# Designing a minibinder against XisI

A histidine sits in a surface loop of the XisI protein from Leptolyngbya, between a leucine and a proline. Around it lie a nonpolar patch of phenylalanine and methionine and several acidic and basic side chains. This site was the target for a helical minibinder of 92 residues.

Target sequence: MDATCQPNATLDLSPKKNDYRAIVIDVLNQFLHASKDEIETVPVFDTVHDRYQLLDLGWRGEDERVFLPIVHLDLINGKVWIQENRTDVDIARSLMQAGVERQDIVLGLHPPSFRQMGDYAIE

Starting binder: MEEEEEEEEEELEEKYERKIKRVLRKKGYPNPYLYFTMIMEPFKKGLRDKNDPEKIKQFKKNFEKLYEYVKRLGAPEELLELMKEMKEAVLR

Modelled complex:
Amino acid sequence: MDATCQPNATLDLSPKKNDYRAIVIDVLNQFLHASKDEIETVPVFDTVHDRYQLLDLGWRGEDERVFLPIVHLDLINGKVWIQENRTDVDIARSLMQAGVERQDIVLGLHPPSFRQMGDYAIE
Amino acid sequence: MEEEEEEEEEELEEKYERKIKRVLRKKGYPNPYLYFTMIMEPFKKGLRDKNDPEKIKQFKKNFEKLYEYVKRLGAPEELLELMKEMKEAVLR
């Protein structure tokens, strides 16, 4: 009889990459709690290609359309790339507090030649 | 002794983190995270490296290059003035 037939979708013994995927989703979901006024923050999560984006959608006032990516994280080769962050939240710090190693974070929104000036990964 | 240096570095990091955030929020700057991390990451590294003459030479070149880049991006004068203070705090 079967004792361990298959990994469960929520099994916690998965590789580090699966842990980071869960952390990225969890960190980004924290932005979704507040829909203020006419602007909604909408998640666009592609878990097949590991692209995770938040969009502000709506209208400012009566006639200004808002359609704007405000956060974009990619999971590439075991590292979390911060490609865009228009919020004032330090997402790298949030990721580290949730368990992502500093050496597994890339500030992709900085020019490549400037990444070596700090302590996050270059790539 | 090493603990006292670590505490002084943390105080400087917290001081300038607060000052930069205040400047960026006061103007309602559209990309506060970009400027914050572009400035704070090299600053923190400079503080850790301040007793190494070769690394401090490289810090000075890097921070001056960063200053010009941030200025080209249209950073407010108050932020540019903070960067000058931060450079001096590391090189002191």

The binder's second helix lay across the site, meeting that histidine, H110, while its third helix covered the target's F114 and M117 and its first reached the target's R93. All structures and outcomes here were computed, and none was confirmed by experiment. Mutated positions always belong to the binder.

## 1. Positions 21, 45 and 65

Mutating K to R at position 21, K to V at position 45 and K to V at position 65 was predicted to enhance affinity over the starting binder. In the first helix, K21 had sat near the target's like-charged R93, whereas R21 hydrogen-bonded to the backbone of the target's D88. The valines took over the lysines' packing, V45 against the target's G118 and V65 against its F114, although the binder's K44 now approached R93.

The new hydrogen bond or the less polar packing could have helped, but their shares could not be separated. All three mutations were carried forward.

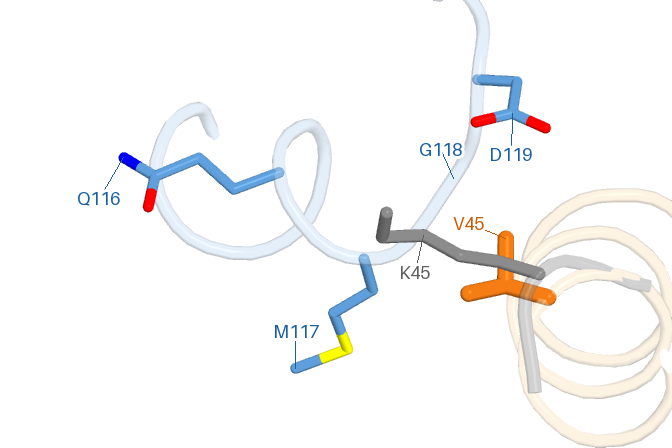
K to V at position 45 beside target residues Q116, M117, G118 and D119, with the old side chain gray, the new one orange and the target's residues blue. Dashes in these pictures mark polar contacts in a single prediction; the text follows the consensus of the predictions, so the two can differ.

## 2. Position 62

Following N to M at position 62, the modelled complex was less stable than with the best design so far. Both side chains lay against the target's M117 from the third helix, so the contacts did not explain the decline. Methionine beside methionine looks attractive, but the longer chain may have fitted less well. N62 stayed.

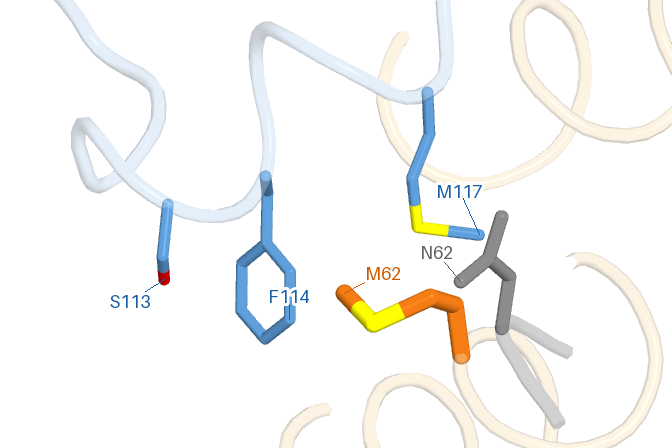
N to M at position 62, with the target's S113, F114 and M117.

## 3. Positions 33, 42 and 48

Given Y to S at position 33, P to L at position 42 and R to I at position 48, the model expected greatly diminished binding. It could not place the binder reliably, so only the old contacts were informative.

All three residues were in the second helix. Y33 had rested on the target's N85, D90 and L109 and hydrogen-bonded to D90 and the backbone of A92. P42 had touched the target's M117, and R48 had formed a salt bridge with its D119. Serine lacks the ring's reach and isoleucine has no charge, but no single mutation could be blamed. None was kept.

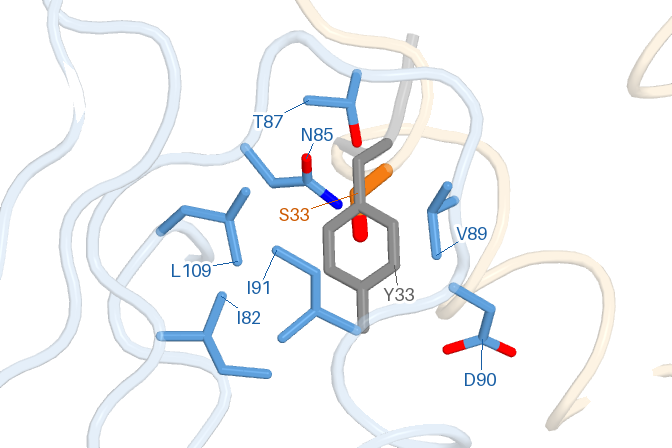
Y to S at position 33, with target residues including N85, V89, D90 and L109.

## 4. Position 62

The binder bearing N to V at position 62 fell far short of the best design so far in the prediction. Asparagine had packed on the target's M117, while with valine no trustworthy arrangement of the complex emerged. Since a long and a short nonpolar replacement had both done worse, asparagine's polarity or shape probably mattered here, and it was retained.

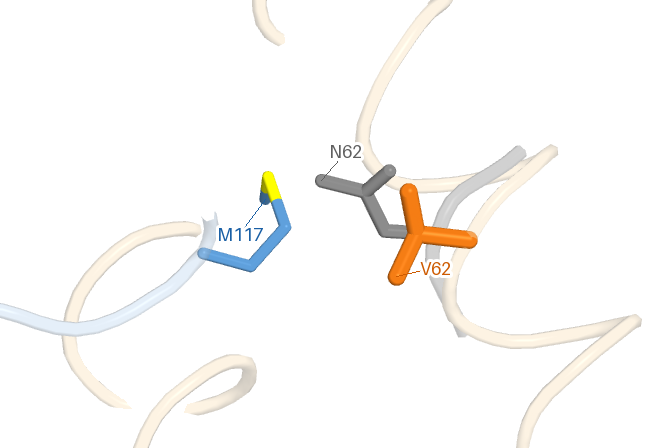
N to V at position 62, next to the target's M117.

## 5. Positions 17, 41 and 69

With E to Q at position 17, E to L at position 41 and Y to R at position 69, predicted binding worsened sharply. Neutral Q17 gave up the salt bridge to the target's R93. L41 still packed on the target's Y120 but lost the salt bridge to its R102. In the third helix, R69 only grazed the target's P111 and F114, which tyrosine had covered.

New packing of the binder's L34 on the target's H110 did not make up the difference. The lost charge pairs and the lost ring were both plausible causes, and the set was dropped.

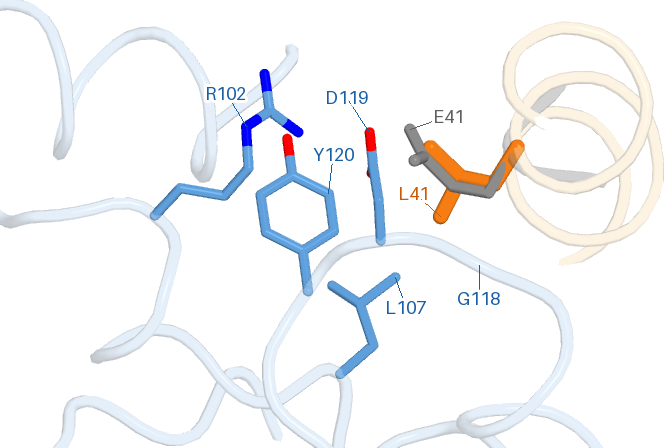
E to L at position 41, with the target's R102, L107, G118, D119 and Y120.

## 6. Position 31

For N to R at position 31, the model reported improved binding. In the loop before the second helix, N31 had only brushed the target's E84 and R86. Arginine formed a salt bridge with E84 and packed along R86. That brought two positive charges close, but the longer reach to the carboxylate apparently outweighed the repulsion. R31 joined the best design so far.

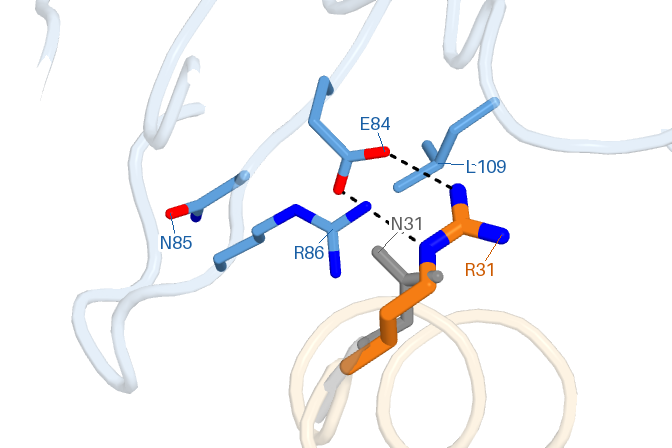
N to R at position 31, with the target's E84, N85, R86 and L109.

## 7. Positions 17, 31 and 36

Together, E to Y at position 17, R to E at position 31 and F to L at position 36 were predicted to reduce affinity. Y17 exchanged the salt bridge with the target's R93 for a glancing touch on its D88. E31 held no lasting contact, perhaps because it now shared the charge of the target's E84, and L36 lost phenylalanine's faint contact with the target's D90.

The binder's R21 traded its backbone hydrogen bond for a salt bridge with D88, but the losses seemed to count for more. These mutations were discarded.

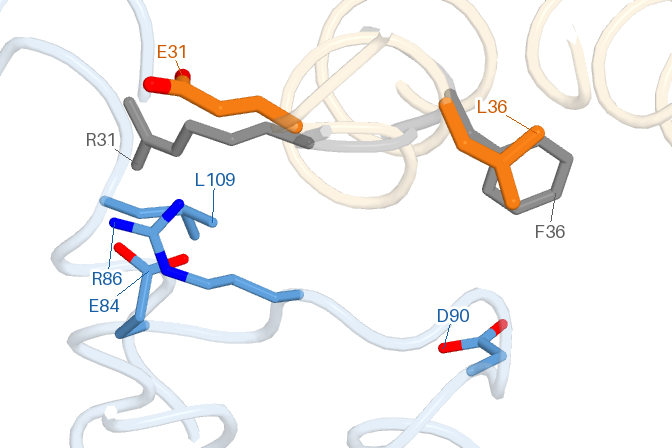
R to E at position 31 and F to L at position 36, with the target's E84, R86, D90 and L109.

## 8. Positions 21, 34 and 45

After R to Q at position 21, L to S at position 34 and V to G at position 45, the computed complex was much less stable. Q21 no longer bonded to the target's D88, and G45 had no side chain to lay on its G118. S34 still touched the target's L109 and made a backbone hydrogen bond to H110, while the binder's M38 lost its own backbone bond to that histidine.

Serine and glycine offer little packing surface and favor helices less than leucine does, so both interface and fold may have suffered. Nothing was carried forward.

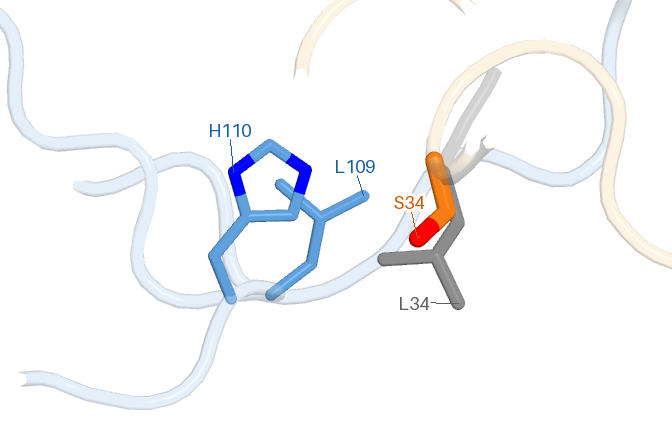
L to S at position 34, beside the target's L109 and H110.

## 9. Positions 21, 32 and 48

Given R to Y at position 21, P to N at position 32 and R to Y at position 48, the model expected weaker binding. Y21 merely skimmed the target's D88, and Y48 did not replace the salt bridge to its D119. N32, at the start of the second helix, lost proline's light contact with the target's R86 and T87. Tyrosine seemed a poor substitute for arginine beside these aspartates, though the proline change could also have contributed. The set was rejected.

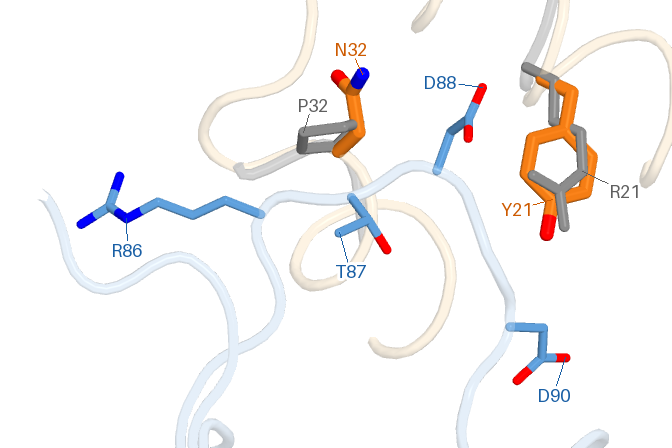
R to Y at position 21 and P to N at position 32, with the target's R86, T87, D88 and D90.

## 10. Position 66

The binder bearing L to V at position 66 was predicted to outperform the best design so far. L66 had touched the target's F114 in the starting complex but no longer did so consistently. The smaller valine packed on both F114 and M117, perhaps by letting the third helix settle against the patch.

The second helix adjusted too: E41 gained a hydrogen bond to the backbone of the target's D119, P42 left M117, and K44 neared the target's like-charged R102. V66 was adopted.

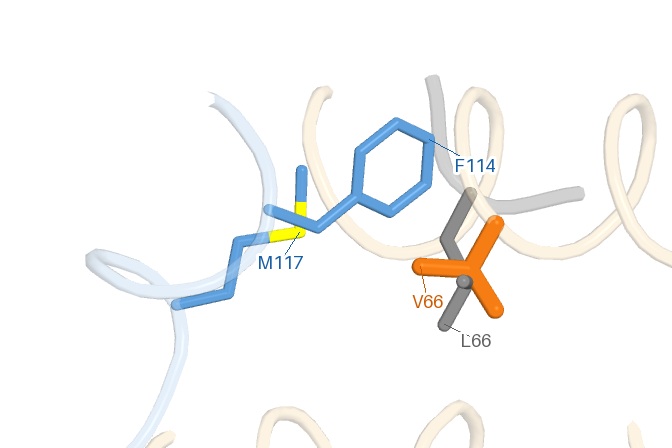
L to V at position 66, with the target's F114 and M117.

## 11. Position 33

With Y to L at position 33, modelled binding deteriorated greatly. Leucine packed on the target's D88, V89 and D90, but lost tyrosine's contacts with N85 and L109 and its hydrogen bonds to D90 and the A92 backbone. Because this mutation stood alone, it showed that a nonpolar side chain was not enough. The site probably needed the ring's span, its hydroxyl or both, and Y33 remained.

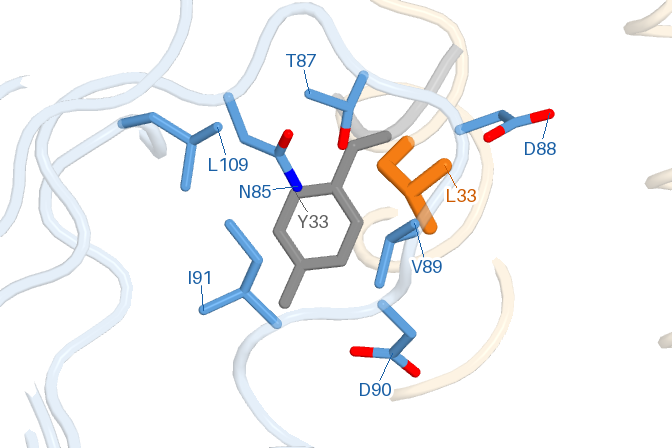
Y to L at position 33, with target residues including N85, D88, V89, D90 and L109.

## 12. Positions 31, 33 and 69

For R to Y at position 31, Y to H at position 33 and Y to L at position 69, the model reported severely impaired binding. Y31 lost the salt bridge to the target's E84. H33 kept only the packing on its N85, and L69 held its F114 but not P111. The binder's E41 also lost its bond to the target's D119 backbone. The result agreed with a need for tyrosine at position 33, without isolating it. All three were set aside.

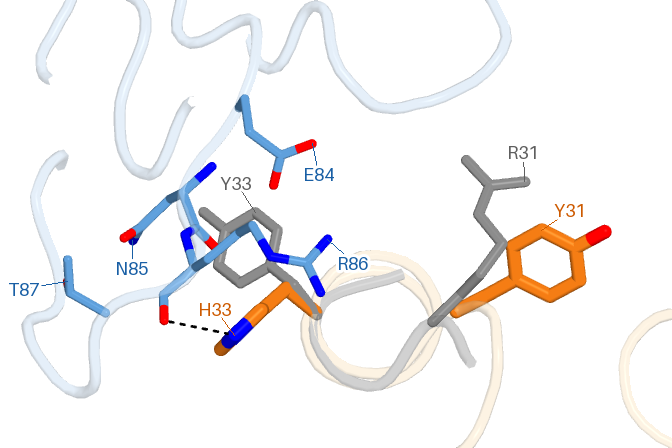
Y to H at position 33 and R to Y at position 31, with the old binder laid onto the new pose near the target's E84, N85, R86 and T87.

## 13. Position 56

Mutating I to V at position 56 was predicted to leave affinity about the same. Neither side chain made sustained contact with the target from this part of the third helix, so removing a methyl group presumably mattered little. I56 was kept.

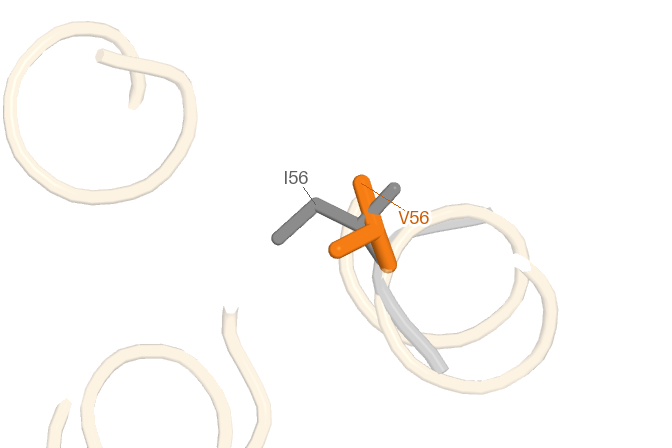
I to V at position 56, with no target residue close enough to be drawn.

## 14. Position 41

Following E to K at position 41, the predicted complex was far less stable. Glutamate had packed on the target's Y120 and hydrogen-bonded to the backbone of D119. Lysine instead packed on M117 and D119 and formed a salt bridge with the latter.

Farther away, the binder's E17 lost its salt bridge to the target's R93, and Y33 lost its bond to the target's A92 backbone. The new charge pair may have come at the price of shifting the whole binder. As with leucine earlier, removing the carboxylate accompanied a large loss, and E41 stayed.

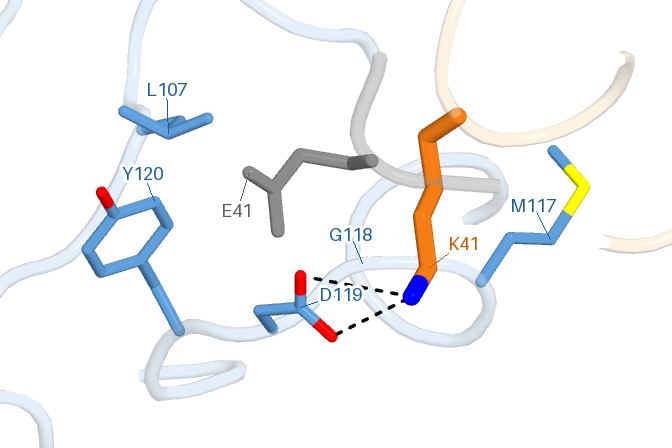
E to K at position 41, with the target's L107, M117, G118, D119 and Y120.

## 15. Positions 37, 45 and 65

Given T to S at position 37, V to K at position 45 and V to E at position 65, the model expected roughly unaltered binding. S37 preserved the hydroxyl and its hydrogen bond to the target's H110. K45 lay loosely along the target's Q116 to D119, and E65 kept M117 but lost F114.

Elsewhere, the binder's M38 gained the target's P111, V66 lost M117, and Y33 lost its hydrogen bonds. The contacts did not explain why these losses cost so little, though the tie suggested that neither valine was indispensable. The mutations were not adopted.

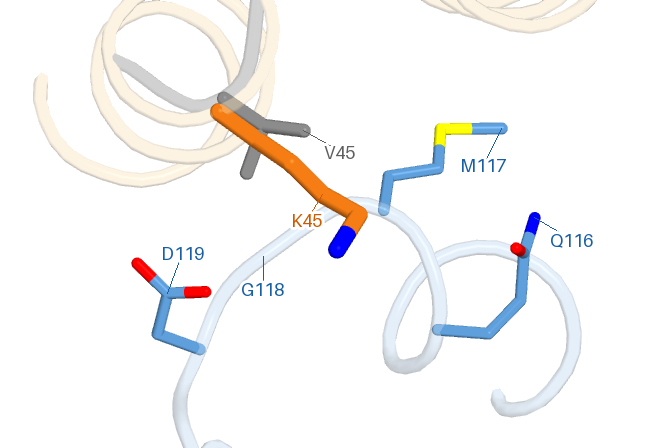
V to K at position 45, with the target's Q116, M117, G118 and D119.

## 16. Positions 30, 48 and 69

The binder bearing P to L at position 30, R to Y at position 48 and Y to F at position 69 was predicted to do far worse than the best design so far. In the loop, L30 turned a marginal contact with the target's R86 into a backbone hydrogen bond. However, Y48 again lost the salt bridge to the target's D119, F69 reached its F114 but not P111, and the binder's V66 slipped off M117. The missing charge, hydroxyl or proline rigidity could each have mattered, and none of the mutations was kept.

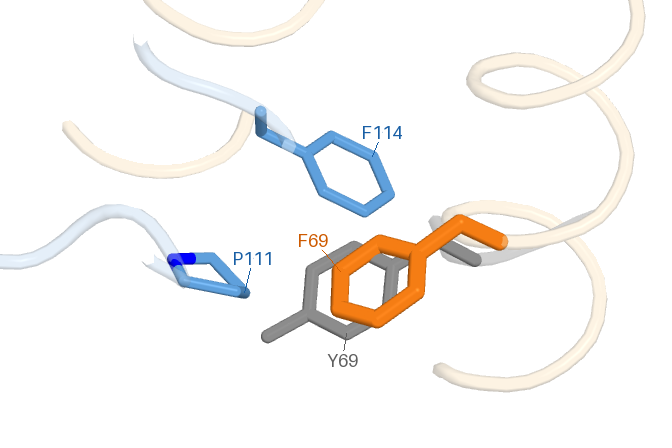
Y to F at position 69, with the target's P111 and F114.

## The best design and what the target wants

Design 10 was the best overall, with a confidently modelled interface and far better predicted binding than the start. It carried K to R at position 21, N to R at position 31, K to V at positions 45 and 65, and L to V at position 66.

Final binder: MEEEEEEEEEELEEKYERKIRRVLRKKGYPRPYLYFTMIMEPFKVGLRDKNDPEKIKQFKKNFEVVYEYVKRLGAPEELLELMKEMKEAVLR

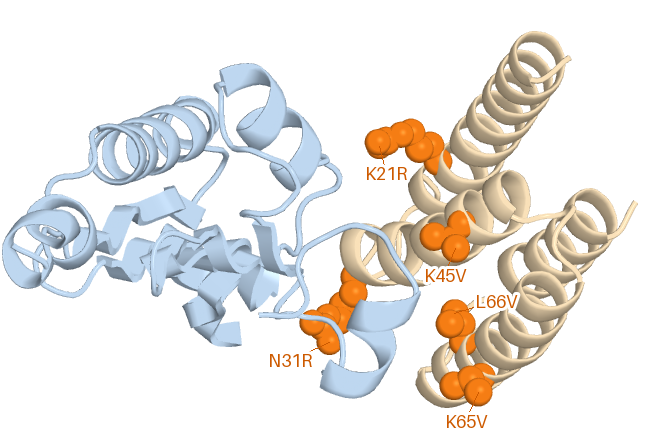
The whole final complex, with the target pale blue, the binder pale orange and side chains that differ from the start as orange spheres.

On evidence from single mutations, the predictions favored tyrosine at position 33 spanning the target's N85 to L109 region, glutamate at position 41 by its D119 backbone and Y120, and arginine at position 31 reaching its E84. Over the target's F114 and M117 patch, they favored compact valine at position 66 and asparagine at position 62.

Grouped mutations gave weaker support for E17 facing the target's R93, R21 facing D88 and D90, R48 facing D119, and Y69 covering P111 and F114. Nonpolar L34 and M38 and a hydroxyl at position 37 lined the target's L109 and H110, while positions 45, 56 and 65 appeared more tolerant. The predictions argued against smaller side chains at position 33, a positive charge at position 41, methionine or valine at position 62, and exchanging the charged partners of this polar rim for neutral bulk.